Mutations in a helical minibinder against a phosphoribosyltransferase domain-containing protein

The target is a phosphoribosyltransferase domain-containing protein from Bacillota.

Target sequence: MSFLESLASLLFPPRCAFCGKPGVHGVCSECEKALPYCKTPLHERAEIGACLAPLKYEGIVREALLSYKFHASQSRCTGFGDVLAQAAAEHFGGEFDLVTYVPVSKKRKQERGYDQSYLLARETCRHWSVAPETLLQKTKDNVAQSSLSSREERQKNVVGAYVAVNEDKIKGQRILLIDDILTTGATLREAARVLREAGAEKVICATLAAADED

Starting binder sequence: QKKLTKKYLKFRQKALQLFQKFQKLLRKELRKAFSKNSGLSRREKRKIYRKLYKKAYKEYKKEKKKLKKE

Here is the predicted structure of the unmutated complex.
């Protein structure tokens, strides 16, 4: 390790994805013991089938994902990617040809300087020496899903929110579509519909965590 | 307007074949290891994952490097 790399590690250490403990590449041992794994990580959702979400959206997972949305660093995504890549290898290995993600709006990306959905997808794909493809673009900033009162209102809010880009890369492909949190599946359903209409052979969905929407 | 070449298309096809081989091997080995013992903790599953991943990834990386030299 060079002197400059050693100095950078002292000033900007890698951190546990979930608790922020410095000096951790990925997930620290305490968080590994405490992560709220779903008993059944495949979650059925209308029109998109079994969605992979290994973690429950609660406790340290909820706090980490909230912090990540507002204070994300690329080093904190490493542990998120580690968890998702392991789950995807076990449940979806060999079932997809390429990986894409549900993008944030251009406005939000400009405001924050990063796309957190892209970062999650990149850190997941790192395990396979591939890069995620940008196949979707968000067309507008919709009202936040949390401010809507019903499942039907949440579904209507996302209709038309995405368009396909780089369509020549979509046709005939089996696509793994990544997002951070599975709730009703409305966002994934609409994004998957756009990809299928652009010619995807199939779309399978994965998120880091699932929220209980019962 | 980017022009796709015959060489690029062949590289892309071969790279996809290597990716699929790696993914299928890793999934097969993980399922075999996890099905033998239903009592594995998450820590134990992660240790098994890391061991099997390293083995499969080493061969995949070697083959992918050869492909790039073509």
């Amino acid at each position: 390790m060079s002197f400059l790399e050693s100095l950078a590690s002292l000033l900007f250490p890698p951190r546990c994805a979930f608790c922020g403990k410095p000096g951790v590449h990925g997930v620290c041992s305490e968080c590994e013991k405490a992560l709220p794994y779903c008993k059944t990580p495949l979650h059925e959702r209308a029109e998109i089938g079994a969605c992979l979400a290994p973690l429950k959206y609660e406790g340290i997972v909820r706090e980490a994902l909230l912090s990540y949305k507002f204070h994300a660093s690329q080093s904190r995504c490493t542990g998120f990617g580690d968890v998702l890549a392991q789950a995807a290898a076990e449940h979806f290995g060999g079932e997809f040809d390429l990986v894409t993600y549900v993008p944030v709006s251009k406005k939000r990306k400009q405001e924050r300087g990063y796309d957190q959905s892209y970062l999650l997808a990149r850190e997941t794909c790192r395990h396979w020496s591939v890069a995620p493809e940008t196949l979707l673009q968000k067309t507008k900033d919709n009202v936040a899903q949390s401010s809507l009162s019903s499942r039907e209102e949440r579904q209507k809010n996302v209709v038309g929110a995405y368009v396909a880009v780089n369509e020549d890369k979509i046709k005939g492909q089996r696509i793994l579509l990544i997002d951070d949190i599975l709730t009703t599946g409305a966002t994934l359903r609409e994004a998957a519909r756009v990809l299928r209409e652009a010619g995807a052979e199939k779309v399978i969905c994965a998120t880091l965590a699932a929220a209980d929407e019962d | 307007q980017k022009k796709l070449t015959k060489k690029y298309l062949k590289f892309r096809q071969k790279a996809l074949q290597l990716f699929q081989k790696f993914q299928k091997l890793l999934r097969k080995e993980l399922r075999k290891a996890f099905s033998k013992n239903s009592g594995l903790s998450r820590r134990e599953k992660r240790k098994i994952y890391r061991k099997l991943y390293k083995k499969a990834y080493k061969e995949y990386k070697k083959e992918k490097k050869k492909l790039k030299k073509e």

All structures and all changes in binding described here come from computation, not from measurement.

The first variant carries R43Y, in the binder's second helix, where the arginine lies close to the target's like-charged K33. Predicted binding rises with this mutation, and the variant becomes the current lead. Y43 packs against target E32 and K33, and binder L30 gains contact with target E90. The tyrosine probably helps by removing a repulsion and offering a ring to the aliphatic parts of these side chains.

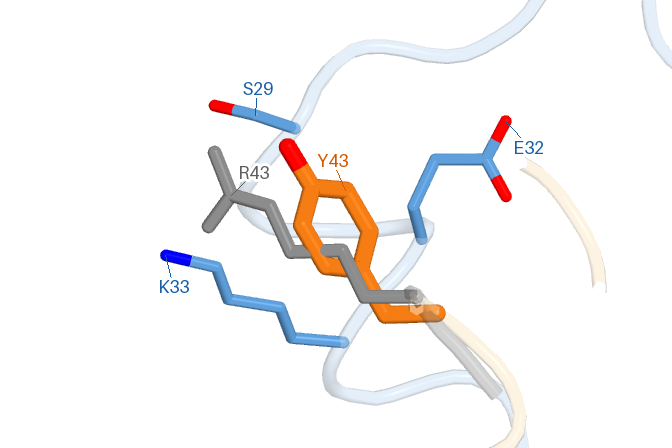
R43Y is shown with the old side chain in gray, the new one in orange and target residues S29, E32 and K33 in blue. In every panel, a dashed line is a polar contact in that particular model; the description keeps to bonds found in a majority of the models.

Y49Q replaces a second-helix tyrosine that rests on target Q86 and hydrogen-bonds to H127. Per the model, it probably impairs recognition of the target severely, and the lead is unchanged. No reliable bound arrangement emerges. Glutamine can still form hydrogen bonds, so the missing ring is the likelier cause.

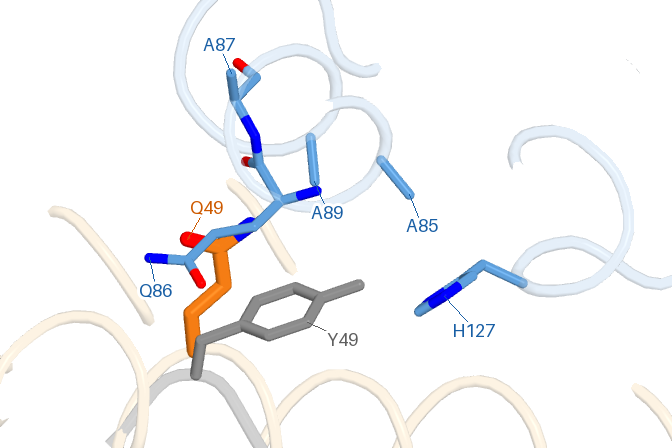
Y49Q is overlaid on the earlier design's pose, near target A85, Q86, A89 and H127.

L30G and Y60F are made together. L30, in the first helix, packs against target A89 and E90, while Y60, in the second, touches target W128 and hydrogen-bonds to its backbone. The model expects binding to fall steeply, and the pair is discarded. The binder cannot be placed with confidence. Glycine removes a packing side chain and tends to destabilize helices, and phenylalanine lacks the bonding hydroxyl, so either could be responsible.

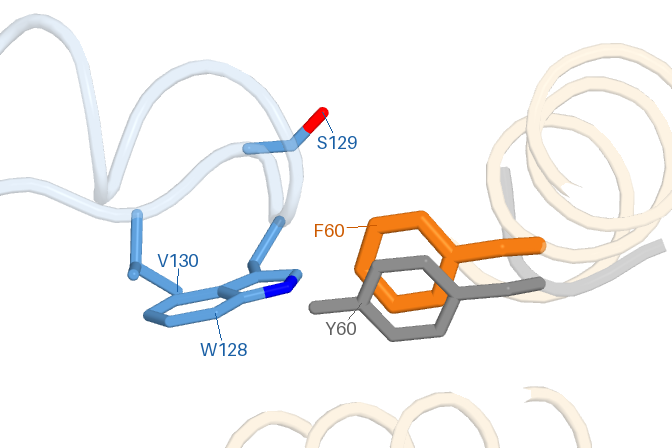
Y60F is shown beside target W128, S129 and V130.

Y57F removes the hydroxyl from a second-helix tyrosine that, in the current lead, lies against target S129. The variant is predicted to bind about as well and is not adopted. F57 makes the same contact, which suggests that the hydroxyl adds little here.

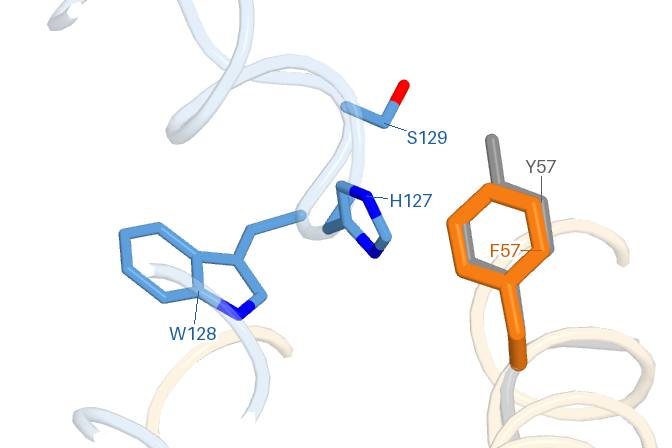
Y57F is shown with target H127, W128 and S129.

Y49W puts a larger ring in place of the tyrosine that contacts target Q86 and H127. The computed strength of binding persists, and the lead keeps Y49. W49 packs against target A85, Q86, A89 and H127 and hydrogen-bonds to D82 instead of H127. Binder R46 also gains a salt bridge to target D82. The site appears to accept either aromatic residue, although the wider contact brings no clear advantage.

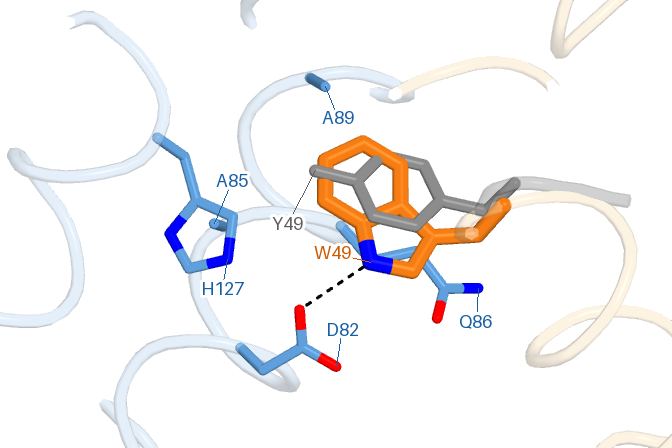
Y49W is shown among target D82, A85, Q86, A89 and H127.

Q23W and R27S alter neighboring turns of the first helix. Q23 packs against target G93 and W128. R27 hydrogen-bonds to the backbone of target E90, H91 and G93 and forms a salt bridge with E95. Modelled binding drops sharply, and neither mutation is kept. The prediction gives no dependable complex. Serine is too short to reproduce the arginine's network, and tryptophan may crowd the site, but the two effects cannot be separated.

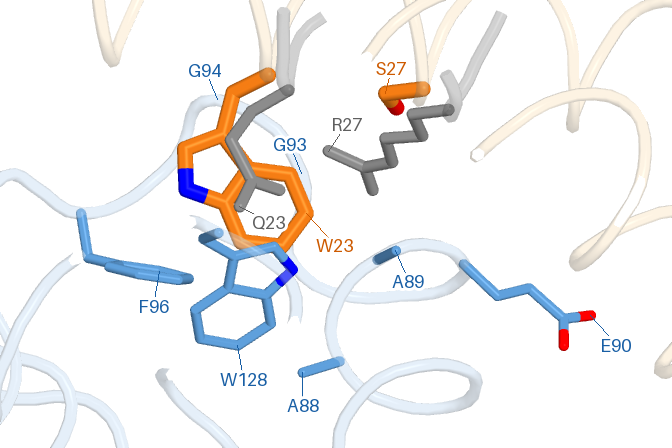
Q23W and R27S are shown near target A89, E90, G93, F96 and W128.

The next variant combines F22Y and R46E. F22, in the first helix, rests on target W128. R46, in the second, forms a salt bridge with target E32 and hydrogen-bonds to Q86 and the D82 backbone. Per the model, the pair probably does major harm to recognition, and the lead stands. Y22 has no stable contact with the target, and E46 only grazes Q86. A negative charge near target E32 and D82 is a plausible cause, though the lost packing on W128 may also contribute.

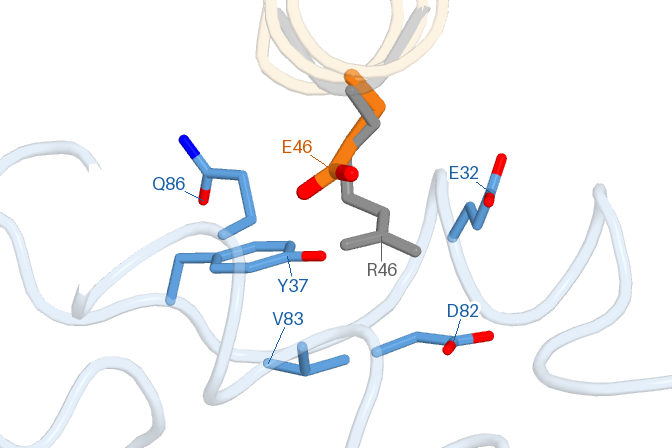
R46E is shown with target E32, Y37, D82, V83 and Q86.

L26Y is paired with Y43Q. L26, in the first helix, packs against target A89, and Y43 lies on target E32 and K33. The model expects a large fall in binding, so the pair is set aside. No convincing binding mode is found. Tyrosine may be too bulky for the space beside A89, and glutamine gives up the ring at position 43, but neither mutation is tested alone.

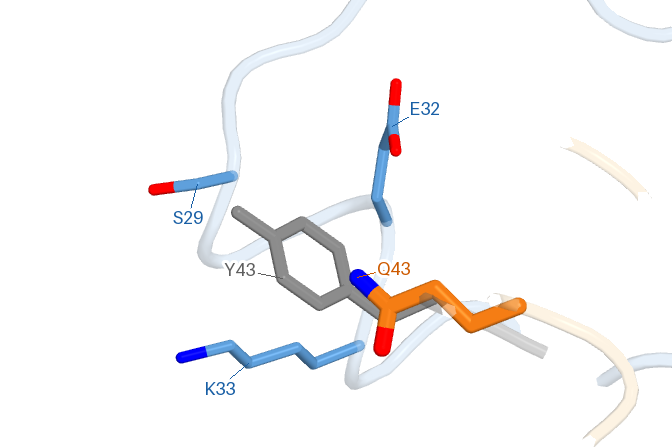
Y43Q is shown beside target S29, E32 and K33.

L16F enlarges a first-helix leucine that packs against target D97. The variant is predicted to bind the target worse and is not retained. F16 makes only marginal contact with D97, and binder Q20 loses both its hydrogen bond to that residue and its packing on target G94. The rigid ring probably fits poorly and disturbs the adjacent helical turn.

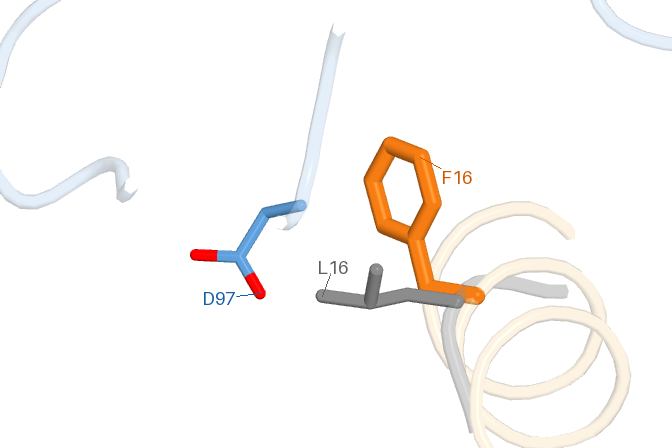
L16F is shown next to target D97.

L16V and F22L shorten the first-helix side chains that touch target D97 and W128, respectively. The predicted strength of binding shrinks greatly, and the lead stays as it is. Both new residues still reach their partners, but binder Q20 loses contact with target G94, and binder Y60 no longer packs on W128. These modest changes do not fully explain the loss. Looser packing or valine's low helix propensity may play a part.

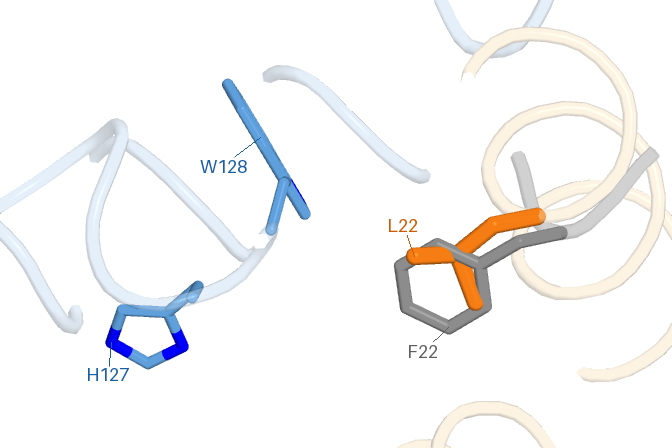
F22L is shown with target H127 and W128.

R46K substitutes lysine for the arginine that contacts target E32, D82 and Q86. Computed binding stays level, and R46 remains in the lead. K46 keeps the salt bridge to E32 but not the hydrogen bonds to D82 and Q86. Binder Y43 and R50 also lose their target contacts. Set beside the variant containing R46E, this suggests that positive charge matters more here than arginine's particular bonding pattern.

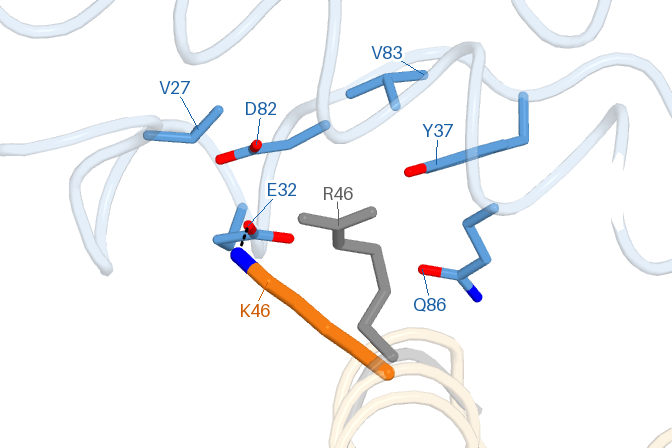
R46K is shown near target E32, Y37, D82, V83 and Q86.

R31N shortens a first-helix arginine that hydrogen-bonds to the backbone of target E90. Per the model, it probably leaves recognition intact, and the lead does not change. N31 scarcely reaches E90, and binder Y57 loses its packing on target S129. The arginine's hydrogen bond therefore seems to contribute little.

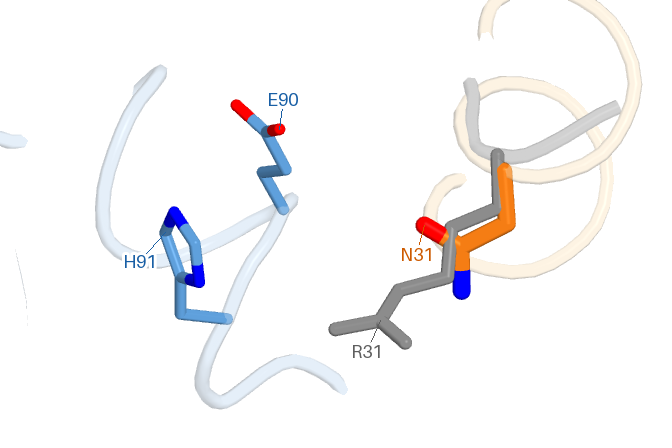
R31N is shown beside target E90 and H91.

R50N removes the charge from a second-helix arginine that forms a salt bridge with target E32. The model expects binding to hold, and the mutation is not carried forward. N50 makes no lasting target contact, and binder Y43 and Y60 lose their packing on the target. The salt bridge appears dispensable, perhaps because binder R46 also pairs with E32.

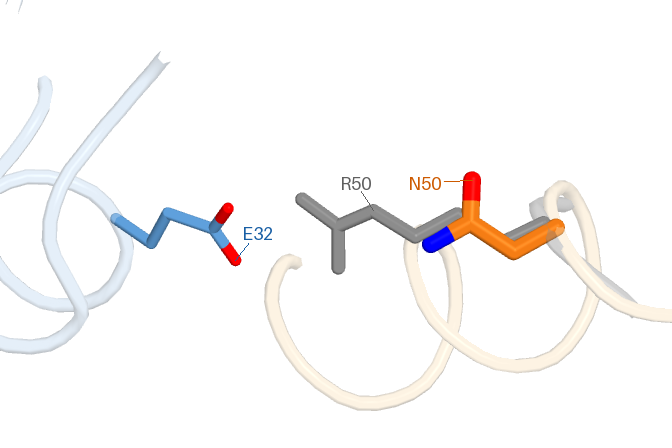
R50N is shown with target E32.

L16N and F19Y add polar groups to the first helix, where L16 touches target D97 and F19 packs against target F96, W128 and V130. The variant is predicted to bind much worse and is dropped. Y19 keeps the same partners, whereas N16 hardly contacts D97. Packing is also lost between binder Q20 and target G94, and between binder Y60 and target W128. The cost could come from poorer packing at position 16, from a hydroxyl in a nonpolar patch, or from both.

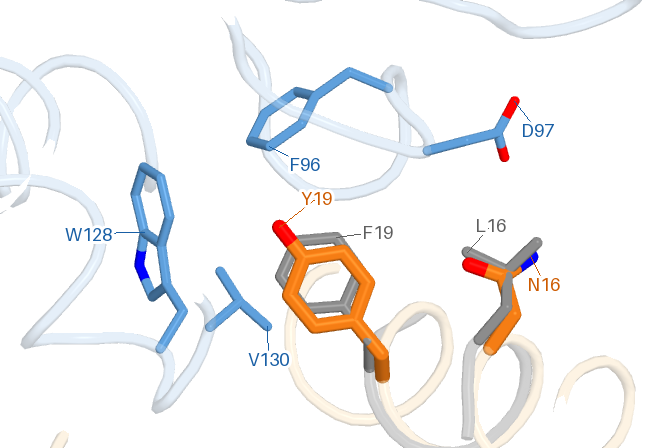
L16N and F19Y are shown near target F96, D97, W128 and V130.

Y49M places a flexible, nonpolar side chain where tyrosine contacts target Q86 and H127. The modelled strength of binding shrinks drastically, and Y49 is retained. The binder has no well-defined placement on the target. Since glutamine fares similarly and tryptophan is tolerated, the position probably needs a broad aromatic surface, and hydrophobicity alone seems insufficient.

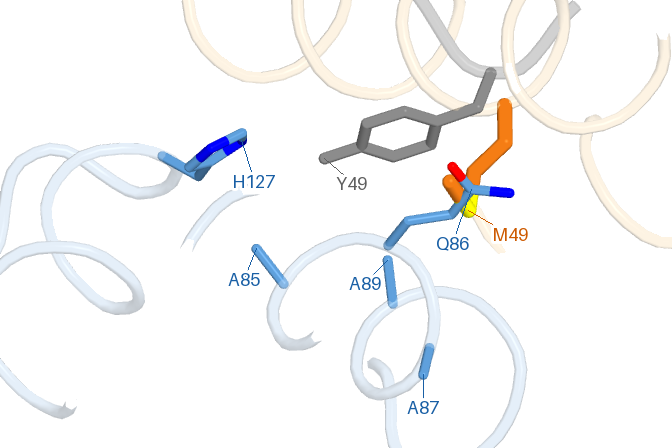
Y49M is superimposed on the earlier design's pose, near target A85, Q86, A89 and H127.

R31K preserves the charge of the arginine that bonds to the backbone of target E90. Predicted binding stays about the same, and the lead is kept. K31 forms no persistent target contact, while binder R27 adds packing on target H91 and F92. As with asparagine, the result suggests that position 31 is peripheral to binding.

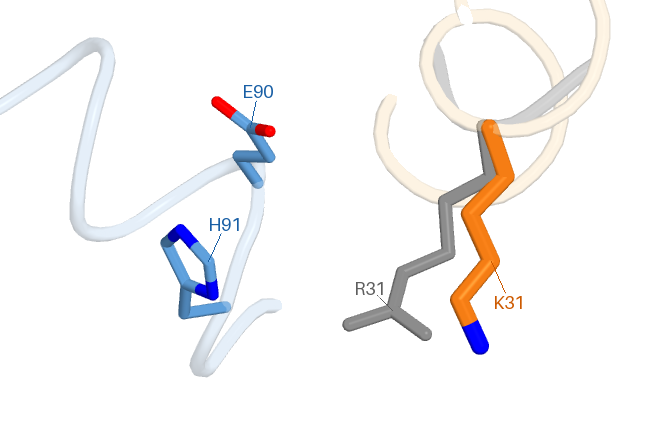
R31K is shown beside target E90 and H91.

Q23M and R42H change one residue in each helix. Q23 touches target G93 and W128, and R42 packs against target Y37. Per the model, the pair probably enhances recognition, and this variant becomes the current lead. M23 keeps the glutamine's contacts and adds target A89 and F96, while H42 still rests on Y37. Binder R27 and R46 gain packing on target A89 and V83, respectively. Methionine plausibly suits this nonpolar patch better than an amide does, but the gain cannot be assigned to either mutation alone.

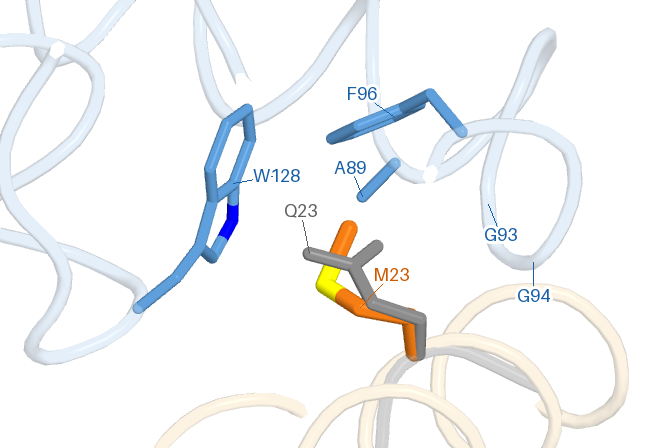
Q23M is shown among target A89, G93, G94, F96 and W128.

R50H, made in the new lead, replaces the arginine that forms a salt bridge with target E32. The model expects binding to hold, and R50 stays. H50 packs against target D82 and hydrogen-bonds to it, and binder R46 gains a salt bridge to the same aspartate. Like R50N, this suggests that the position can give up its link to E32 at little cost.

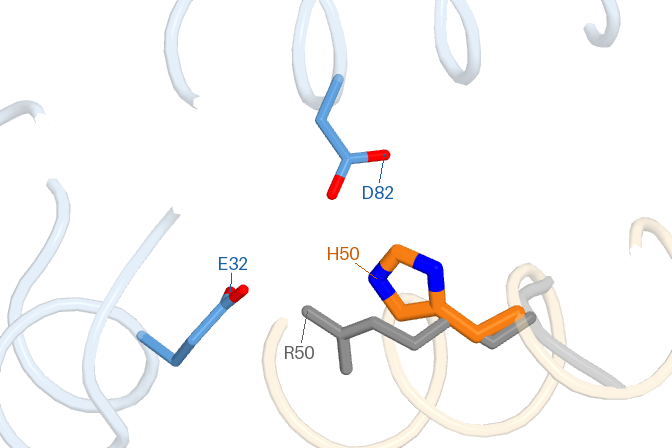
R50H is shown with target E32 and D82.

The best design overall carries Q23M, R42H and R43Y. It is predicted to bind far better than the starting binder, through a confidently modelled interface.

Final binder sequence: QKKLTKKYLKFRQKALQLFQKFMKLLRKELRKAFSKNSGLSHYEKRKIYRKLYKKAYKEYKKEKKKLKKE

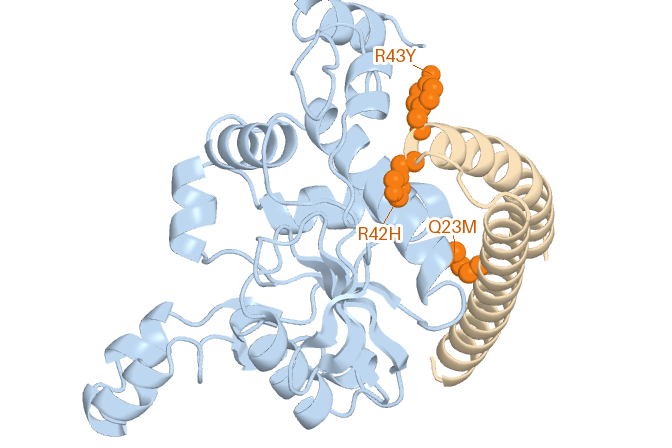
The final complex is shown with the target in pale blue, the binder in pale orange and the side chains that differ from the start as orange spheres.

The predictions favor a first helix that covers the target's nonpolar surface around A89, F96, W128 and V130, using binder F19, F22, M23, L26 and L30. Beside this surface, binder R27 bonds to the target backbone at E90, H91 and G93 and pairs with E95, while binder L16 and Q20 meet target D97. Leucine is preferred to phenylalanine at position 16. Variants that shrink, enlarge or add polarity to these first-helix residues generally fare badly in the model, although most carry paired mutations, so the individual requirements remain uncertain.

On the second helix, the clearest predicted need is an aromatic residue at position 49, tyrosine or tryptophan, against target Q86 and H127. Glutamine and methionine are disfavored there. The model also favors tyrosine over arginine at position 43, beside target K33, and accepts arginine or lysine at position 46, facing target E32. Binder Y53 and Y60 bond to the target backbone at H127 and W128, though neither is tested alone. Positions 31 and 50 tolerate the polar replacements tried, and position 57 does not need its hydroxyl. The predictions argue against losing the ring at position 49 and, more tentatively, against placing positive charge beside target K33 or negative charge near target E32 and D82.